# A two-helix minibinder against a TetR/AcrR family regulator

The target is a TetR/AcrR family transcriptional regulator C-terminal domain-containing protein from Actinomycetes, possibly one domain of it: MQWSAGQVRDEQLVRLRKCLDPQRPPRPEDLERDLLALARARVALMTDFRDHFSLVRHIHGEAGHVPPEVLDAWQEAGPRRVSRELTVVLAALADHGLLDVHGDPAQATAHFMVLISAEIAQRSYWGVIPLSPEETDRITAVGVQTFLRAYGAAR

The starting design has 63 residues: SLTTKQLLEIAERMMFYYVDKAAAATDTEEKMKNIFRAVALSADVEMLELLKKREDKKNGIPS

Modelled complex:
Amino acid sequence: MQWSAGQVRDEQLVRLRKCLDPQRPPRPEDLERDLLALARARVALMTDFRDHFSLVRHIHGEAGHVPPEVLDAWQEAGPRRVSRELTVVLAALADHGLLDVHGDPAQATAHFMVLISAEIAQRSYWGVIPLSPEETDRITAVGVQTFLRAYGAAR
Amino acid sequence: SLTTKQLLEIAERMMFYYVDKAAAATDTEEKMKNIFRAVALSADVEMLELLKKREDKKNGIPS
Repeated sequence: MQWSAGQVRDEQLVRLRKCLDPQRPPRPEDLERDLLALARARVALMTDFRDHFSLVRHIHGEAGHVPPEVLDAWQEAGPRRVSRELTVVLAALADHGLLDVHGDPAQATAHFMVLISAEIAQRSYWGVIPLSPEETDRITAVGVQTFLRAYGAAR
Repeated sequence: SLTTKQLLEIAERMMFYYVDKAAAATDTEEKMKNIFRAVALSADVEMLELLKKREDKKNGIPS
């Protein structure tokens, strides 16, 4: 079977989604470590993916004005997809009894995101004036700890 | 300057690279970093595809 360029990209998106599947059942002793890894990875996207930001600036420079419907598609494929995938991860932890999301896993995700990254974004002017790696890591870790106080299951 | 098609090819290559890195990673943080990078690039690819489609219509190229 011969595939178009779009079919090759679709195959890669399937591979990416499968990377999100857990390799083993989550364990209580790993919960904080796993959330911290997730939080650090998400914060790193904001603070140190300069290749992506250079590409986006170049696209806007070459394209002139990006139409609103194209920006909507970009947000749907990127930031909103990240939020949905995080919600799937957190809901799975709740299904295993490790989190209590109070019937609203999307809100738990929103709180997770704010706790790990909003202070970093605000204080760094969304990356213009980066915080030190040490301060970034401290905020991220405290954010995960605070999240667990709010959403960690008893025990 | 780079054309929309050339930018699309660059974004696709970058996306595929980070998908491969995510699939190969054994460290959870490294795996998740590459997943998030690949997602960001997949959104750029979709944006470039839409922009190219609009450019082609404006120039009379069937899509």

The site is mostly helical. It combines hydrophobic target residues such as L16, L38, F49, I59, V70 and W74 with charged ones such as R9, R15 and D51. Binder helix 2 supplies most of the contacts, with helix 1 alongside. All structures and outcomes here are model predictions, and none is an experimental result.

## The long face of helix 2 and its flanks

The first variant combines K33->P, S42->W and M47->Y, and the resulting binder is predicted to be looser than the starting design, which is kept. P33 loses target A44, and Y47 lacks the methionine's contact with target I59. W42 reaches target L13, R17 and R81, which the serine at most grazes. Proline may strain the helix and the rings may crowd the interface, but their effects cannot be separated.

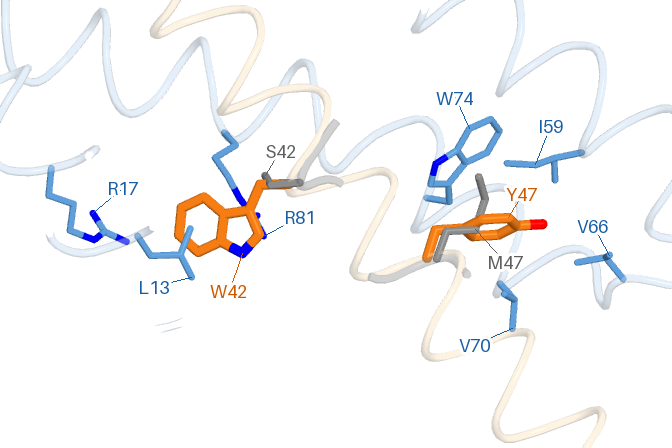
M47->Y and S42->W near target L13, I59, W74 and R81, with old side chains gray, new ones orange and target residues blue. Dashes in these pictures mark polar contacts in a single prediction; a bond that most other predictions lack is treated as absent in the text.

L7->F, A11->K and E29->R together are expected to weaken the complex greatly, and are dropped. The model cannot place this binder reliably, so there are no new contacts to read. Originally L7 touches target H58, A11 skims target L55, and E29 lies against target A37 and R40. An arginine beside R40 could be repelled, though that is only a guess.

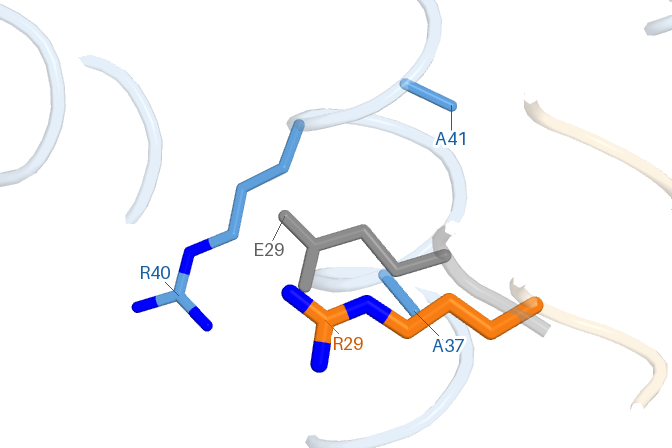
E29->R with target A37, R40 and A41.

F36->L, L48->Y and R54->Q render the binder far less potent in the prediction, so the starting design stays. L36 remains in the phenylalanine's pocket but trades target L38 for L86. Y48 leaves target I59 to hydrogen-bond with H60, and Q54 gives up both target P67 and the salt bridge to E69. Helix 1 also loses its hold on target F49 and D51. Disturbing several anchors at once plausibly explains the large drop.

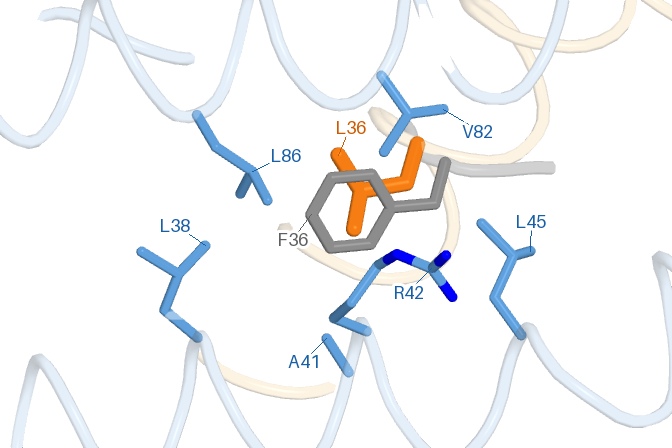
F36->L among target L38, A41, R42, L45, V82 and L86.

After L2->S, E12->Q and V39->L, predicted affinity is about level with the best design so far, and the variant is set aside. Position 2 has little contact to lose. Q12 forfeits a salt bridge to target R9, while binder E46 gains one, perhaps in compensation. L39 exchanges target G78 for L16 and E85, keeping R81 and V82.

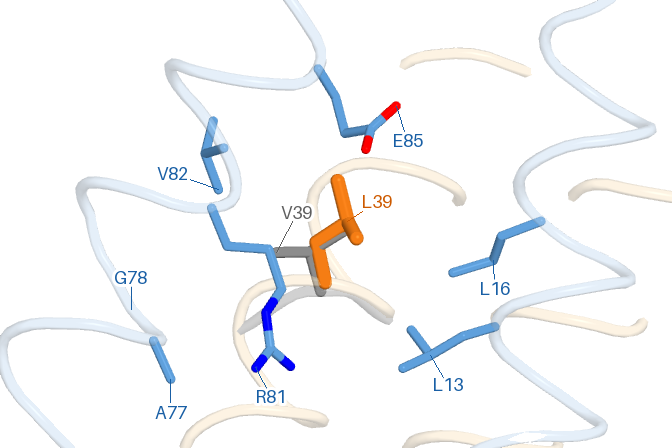
V39->L with target L16, G78, R81, V82 and E85.

## Around target L16 and the central polar patch

The next variant pairs E12->Q with M32->L, and is predicted to bind far more tightly, becoming the best design so far. Q12 again loses the bridge to target R9. L32 keeps target L38 and exchanges L20 for L16 and C19, all suitable partners for a hydrophobic side chain. Elsewhere, binder M15 moves to target V8, binder K31 meets target C19, and binder I35 meets target Q12. This suggests that the binder settles differently as a whole. Neither replacement is tested alone, and E12->Q brings no net gain in the previous variant.

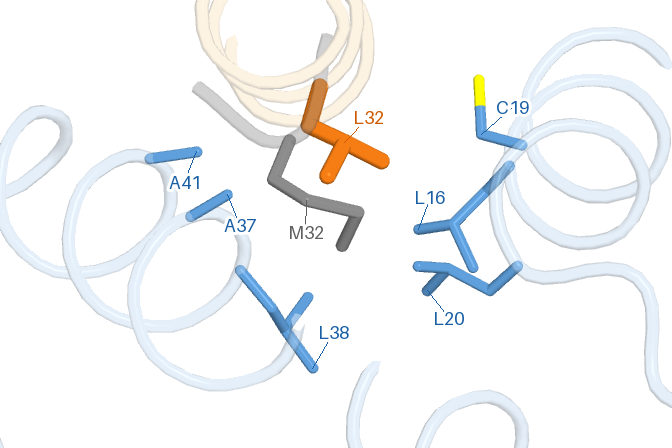
M32->L with target L16, C19, L20 and L38.

I35->V, R37->V and D44->H are expected to leave the complex about as strong, and are not adopted. V35 keeps the isoleucine's partners, target Q12, R15 and L16. V37 exchanges target F49 and a hydrogen bond to the D48 backbone for L45. H44 loses the aspartate's hydrogen bonds to target H52 and W74, so these seem less essential than they look.

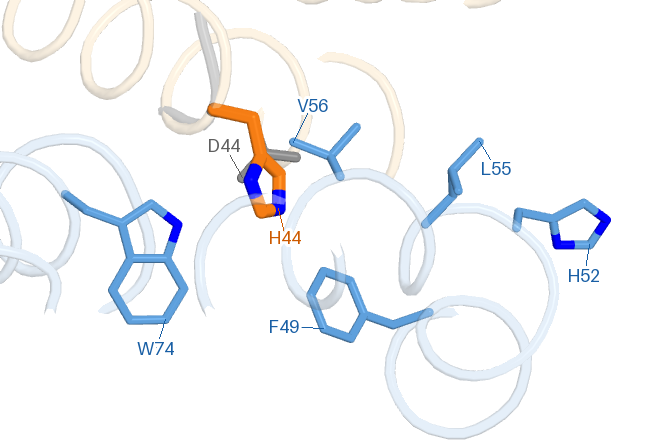
D44->H with target H52, L55, V56 and W74.

K21->A, A22->E and L32->M render the binder more potent in the model, and all are carried forward into the new best design so far. Position 21 is off the interface before and after. Where A22 only brushes the target, E22 forms a salt bridge with target R15. The restored M32 keeps target L16, C19 and L38 and adds L20 and A37. Charge pairing and fuller hydrophobic contact could both contribute. Leucine at 32 is evidently not needed to retain the earlier gain.

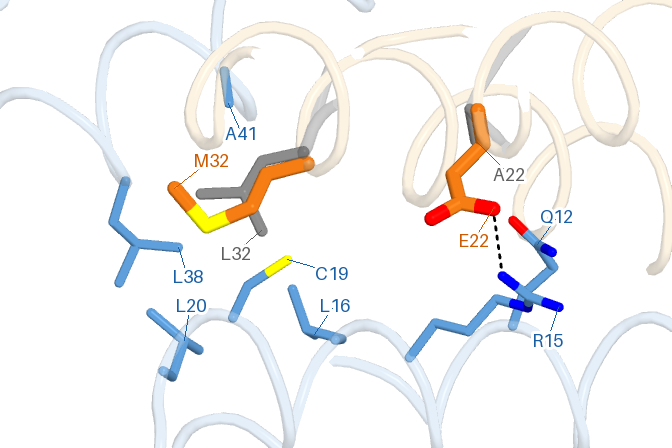
L32->M and A22->E with target R15, L16, C19, L20 and L38.

## The R9 and F49 sides of the site

With V39->S and S42->E, predicted affinity falls far below that of the best design so far, and both are rejected. By now V39 rests against target R9 and L13, and serine loses both. S42 sits against target A5 and hydrogen-bonds to R9. E42 leaves A5, bonds to the R9 backbone and forms a salt bridge with target R81. That bridge apparently cannot offset the lost hydrophobic contact at 39, the extra bulk at 42, or both.

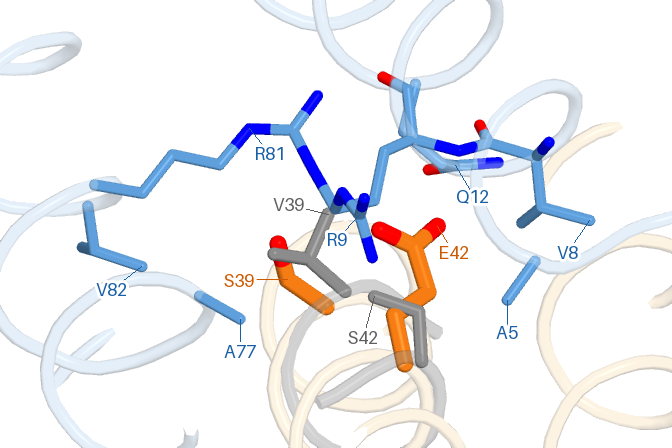
S42->E and V39->S with target A5, R9, R81 and V82.

A variant carrying S1->G, F16->A and R37->F is modelled as about equal in affinity to the best design so far, which stays. Position 1 contributes little either way. A16 gives up the ring's contacts with target Q2, W3 and V8, whereas F37 adds target A44, L45 and D48 to F49. The loss and gain may cancel, or both may be minor.

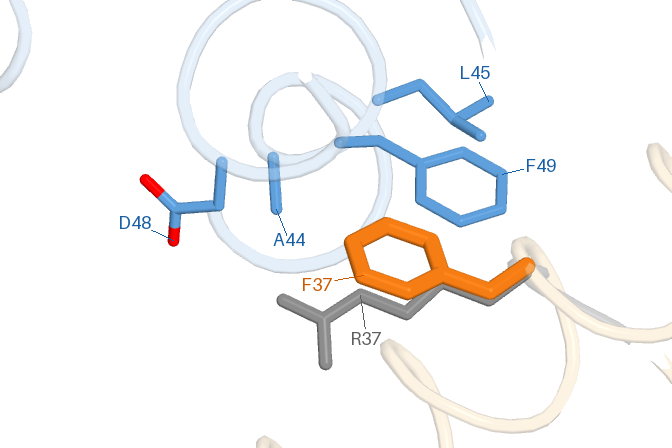
R37->F with target A44, L45, D48 and F49.

M14->K and E29->V are expected to make no real difference to the complex, and are not kept. K14 trades contact with target F49 for a salt bridge to D51. V29 keeps target A37 but loses R40, suggesting that position 29 does not need a negative charge.

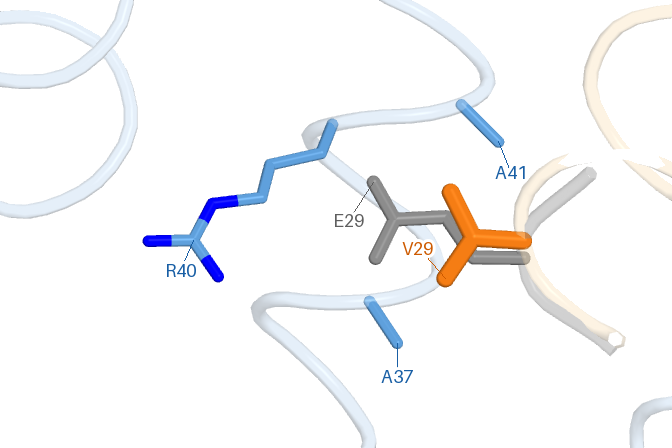
E29->V with target A37, R40 and A41.

A23->R, E30->T and E46->I leave the binder neither more nor less potent in the prediction, and are passed over. R23 only grazes target E11 and R15, and position 30 stays clear of the target. I46 replaces a salt bridge to target R9 with nonpolar contact to A5 and A77, while binder S42 loses its hydrogen bond to R9. Hydrophobic contact may be standing in for the polar links.

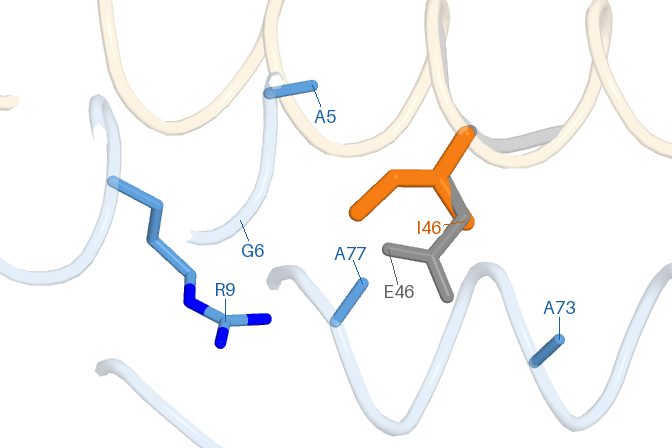
E46->I with target A5, R9 and A77.

Following V19->I and A23->R, computed affinity is maintained, and the best design so far is unchanged. The longer I19 adds target V8 to the valine's contact with target Q12, and R23 finds no lasting partner. Several binder residues newly touch target W3, but others lose contacts, with no net benefit.

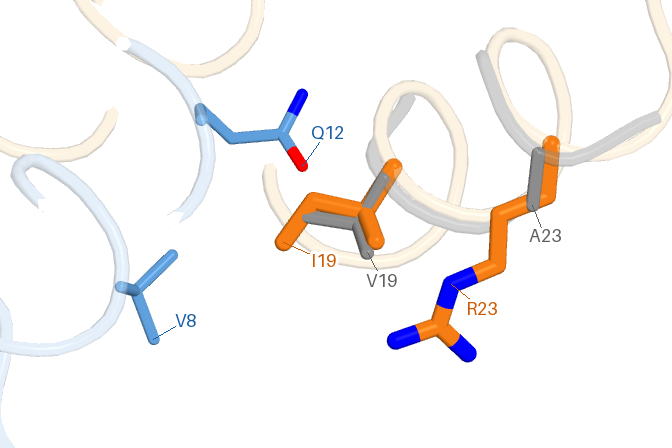
V19->I and A23->R with target V8 and Q12.

The variant with N34->Q and L41->V is predicted to bind about as tightly as the best design so far, and does not displace it. Q34 loses a marginal contact with target Q12, and the shorter V41 no longer reaches target F49. Neither contact appears to carry much weight.

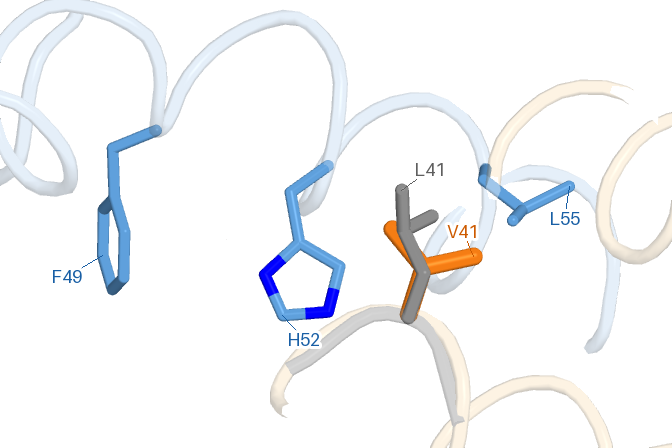
L41->V with target F49, H52 and L55.

K33->I, L41->V and S42->Q are expected to weaken the complex sharply, and are discarded. I33 keeps target A41 and A44, and this time V41 keeps target F49. Q42 still touches target A5 and R9, but its hydrogen bond moves from R9 to the A77 backbone. The contacts alone do not explain so large a drop. Since L41->V is tolerated in the previous variant, suspicion falls on positions 33 and 42. Every larger residue tried at 42 accompanies a predicted loss, hinting at limited room.

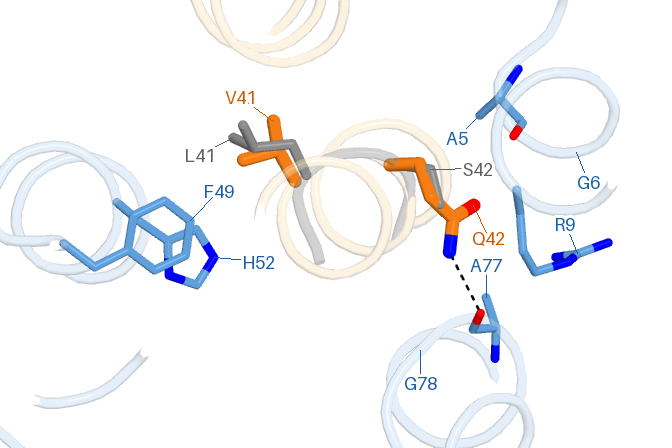
S42->Q and L41->V with target A5, R9, F49 and A77.

## The rim near target A44 and L55

K33->R, A38->P and L50->Q leave predicted potency about the same, and are not taken up. Each keeps its predecessor's partners: target A41 and A44 for R33, Q12 for P38, and V70 for Q50. Arginine preserves the lysine's length and charge. The tolerance of proline within a helix is surprising and deserves caution.

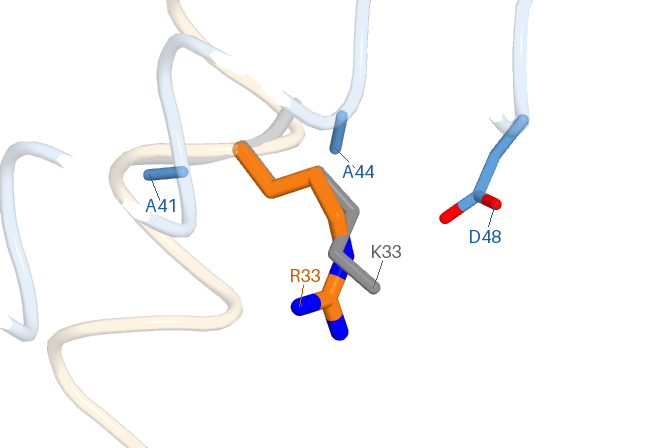
K33->R with target A41, A44 and D48.

With F16->W, R37->F and D44->S, modelled affinity holds steady, so the best design so far remains. W16 keeps target W3 and V8 but loses Q2. F37 again spreads over target A44, L45, D48 and F49 without an overall gain. S44 keeps the hydrogen bond to target H52 and loses W74 and L55, further evidence that aspartate is optional here.

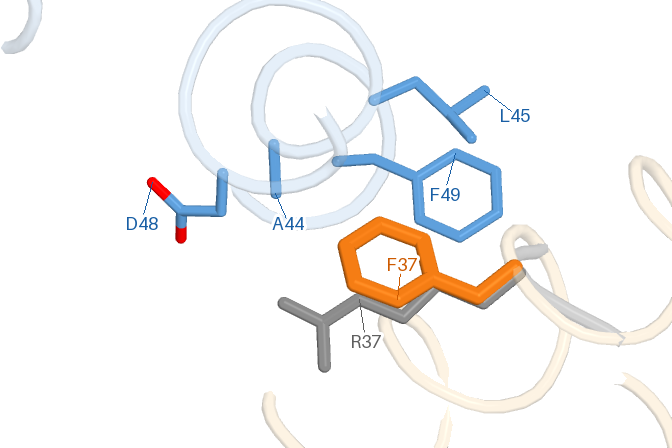
R37->F with target A44, L45, D48 and F49.

The variant combining S1->A, L7->Q and R37->N is predicted to be as tight a binder as the best design so far, and is not adopted. A1 makes no lasting contact. Q7 keeps target L55 but loses H58 and I59, and binder L48 also leaves I59. N37 loses target F49 and only skims L45. These contacts appear to have some slack.

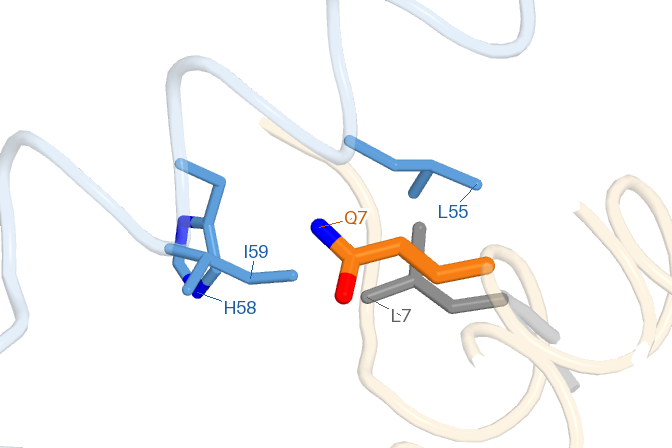
L7->Q with target L55, H58 and I59.

## What the target wants

The best design overall comes from the K21->A, A22->E and L32->M variant: SLTTKQLLEIAQRMMFYYVDAEAAATDTEEKMKNIFRAVALSADVEMLELLKKREDKKNGIPS

It differs from the start by E12->Q, K21->A and A22->E. Its interface is confidently modelled, and it is predicted to bind far more tightly than the starting design.

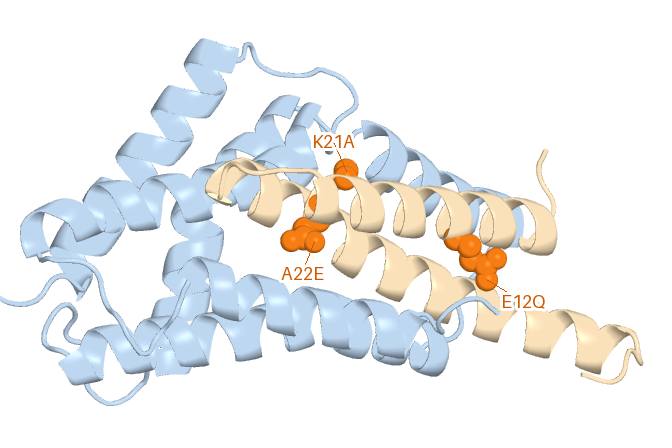
The whole final complex, with the target pale blue, the binder pale orange and side chains that differ from the start as orange spheres.

The predictions favor a hydrophobic face on binder helix 2. Methionine or leucine at 32, isoleucine or valine at 35, and F36 gather around target L16. A nonpolar residue at 39 meets target L13, while M47, L48 and L51 cover target I59, V70 and W74. The favored polar features are a small serine at 42 by target R9, E22 opposite target R15, and R54 opposite target E69, along with neutral glutamine at 12. Binder positions 14, 16, 37, 41, 44 and 46 accept varied side chains with little predicted change.

The predictions argue against enlarging position 42, making 39 small and polar, placing proline or isoleucine at 33, and disturbing 36, 48 and 54 together. Arginine at 29 combined with bulkier residues at 7 and 11 also fares badly. Every variant changes several positions, so these preferences are inferences from combinations.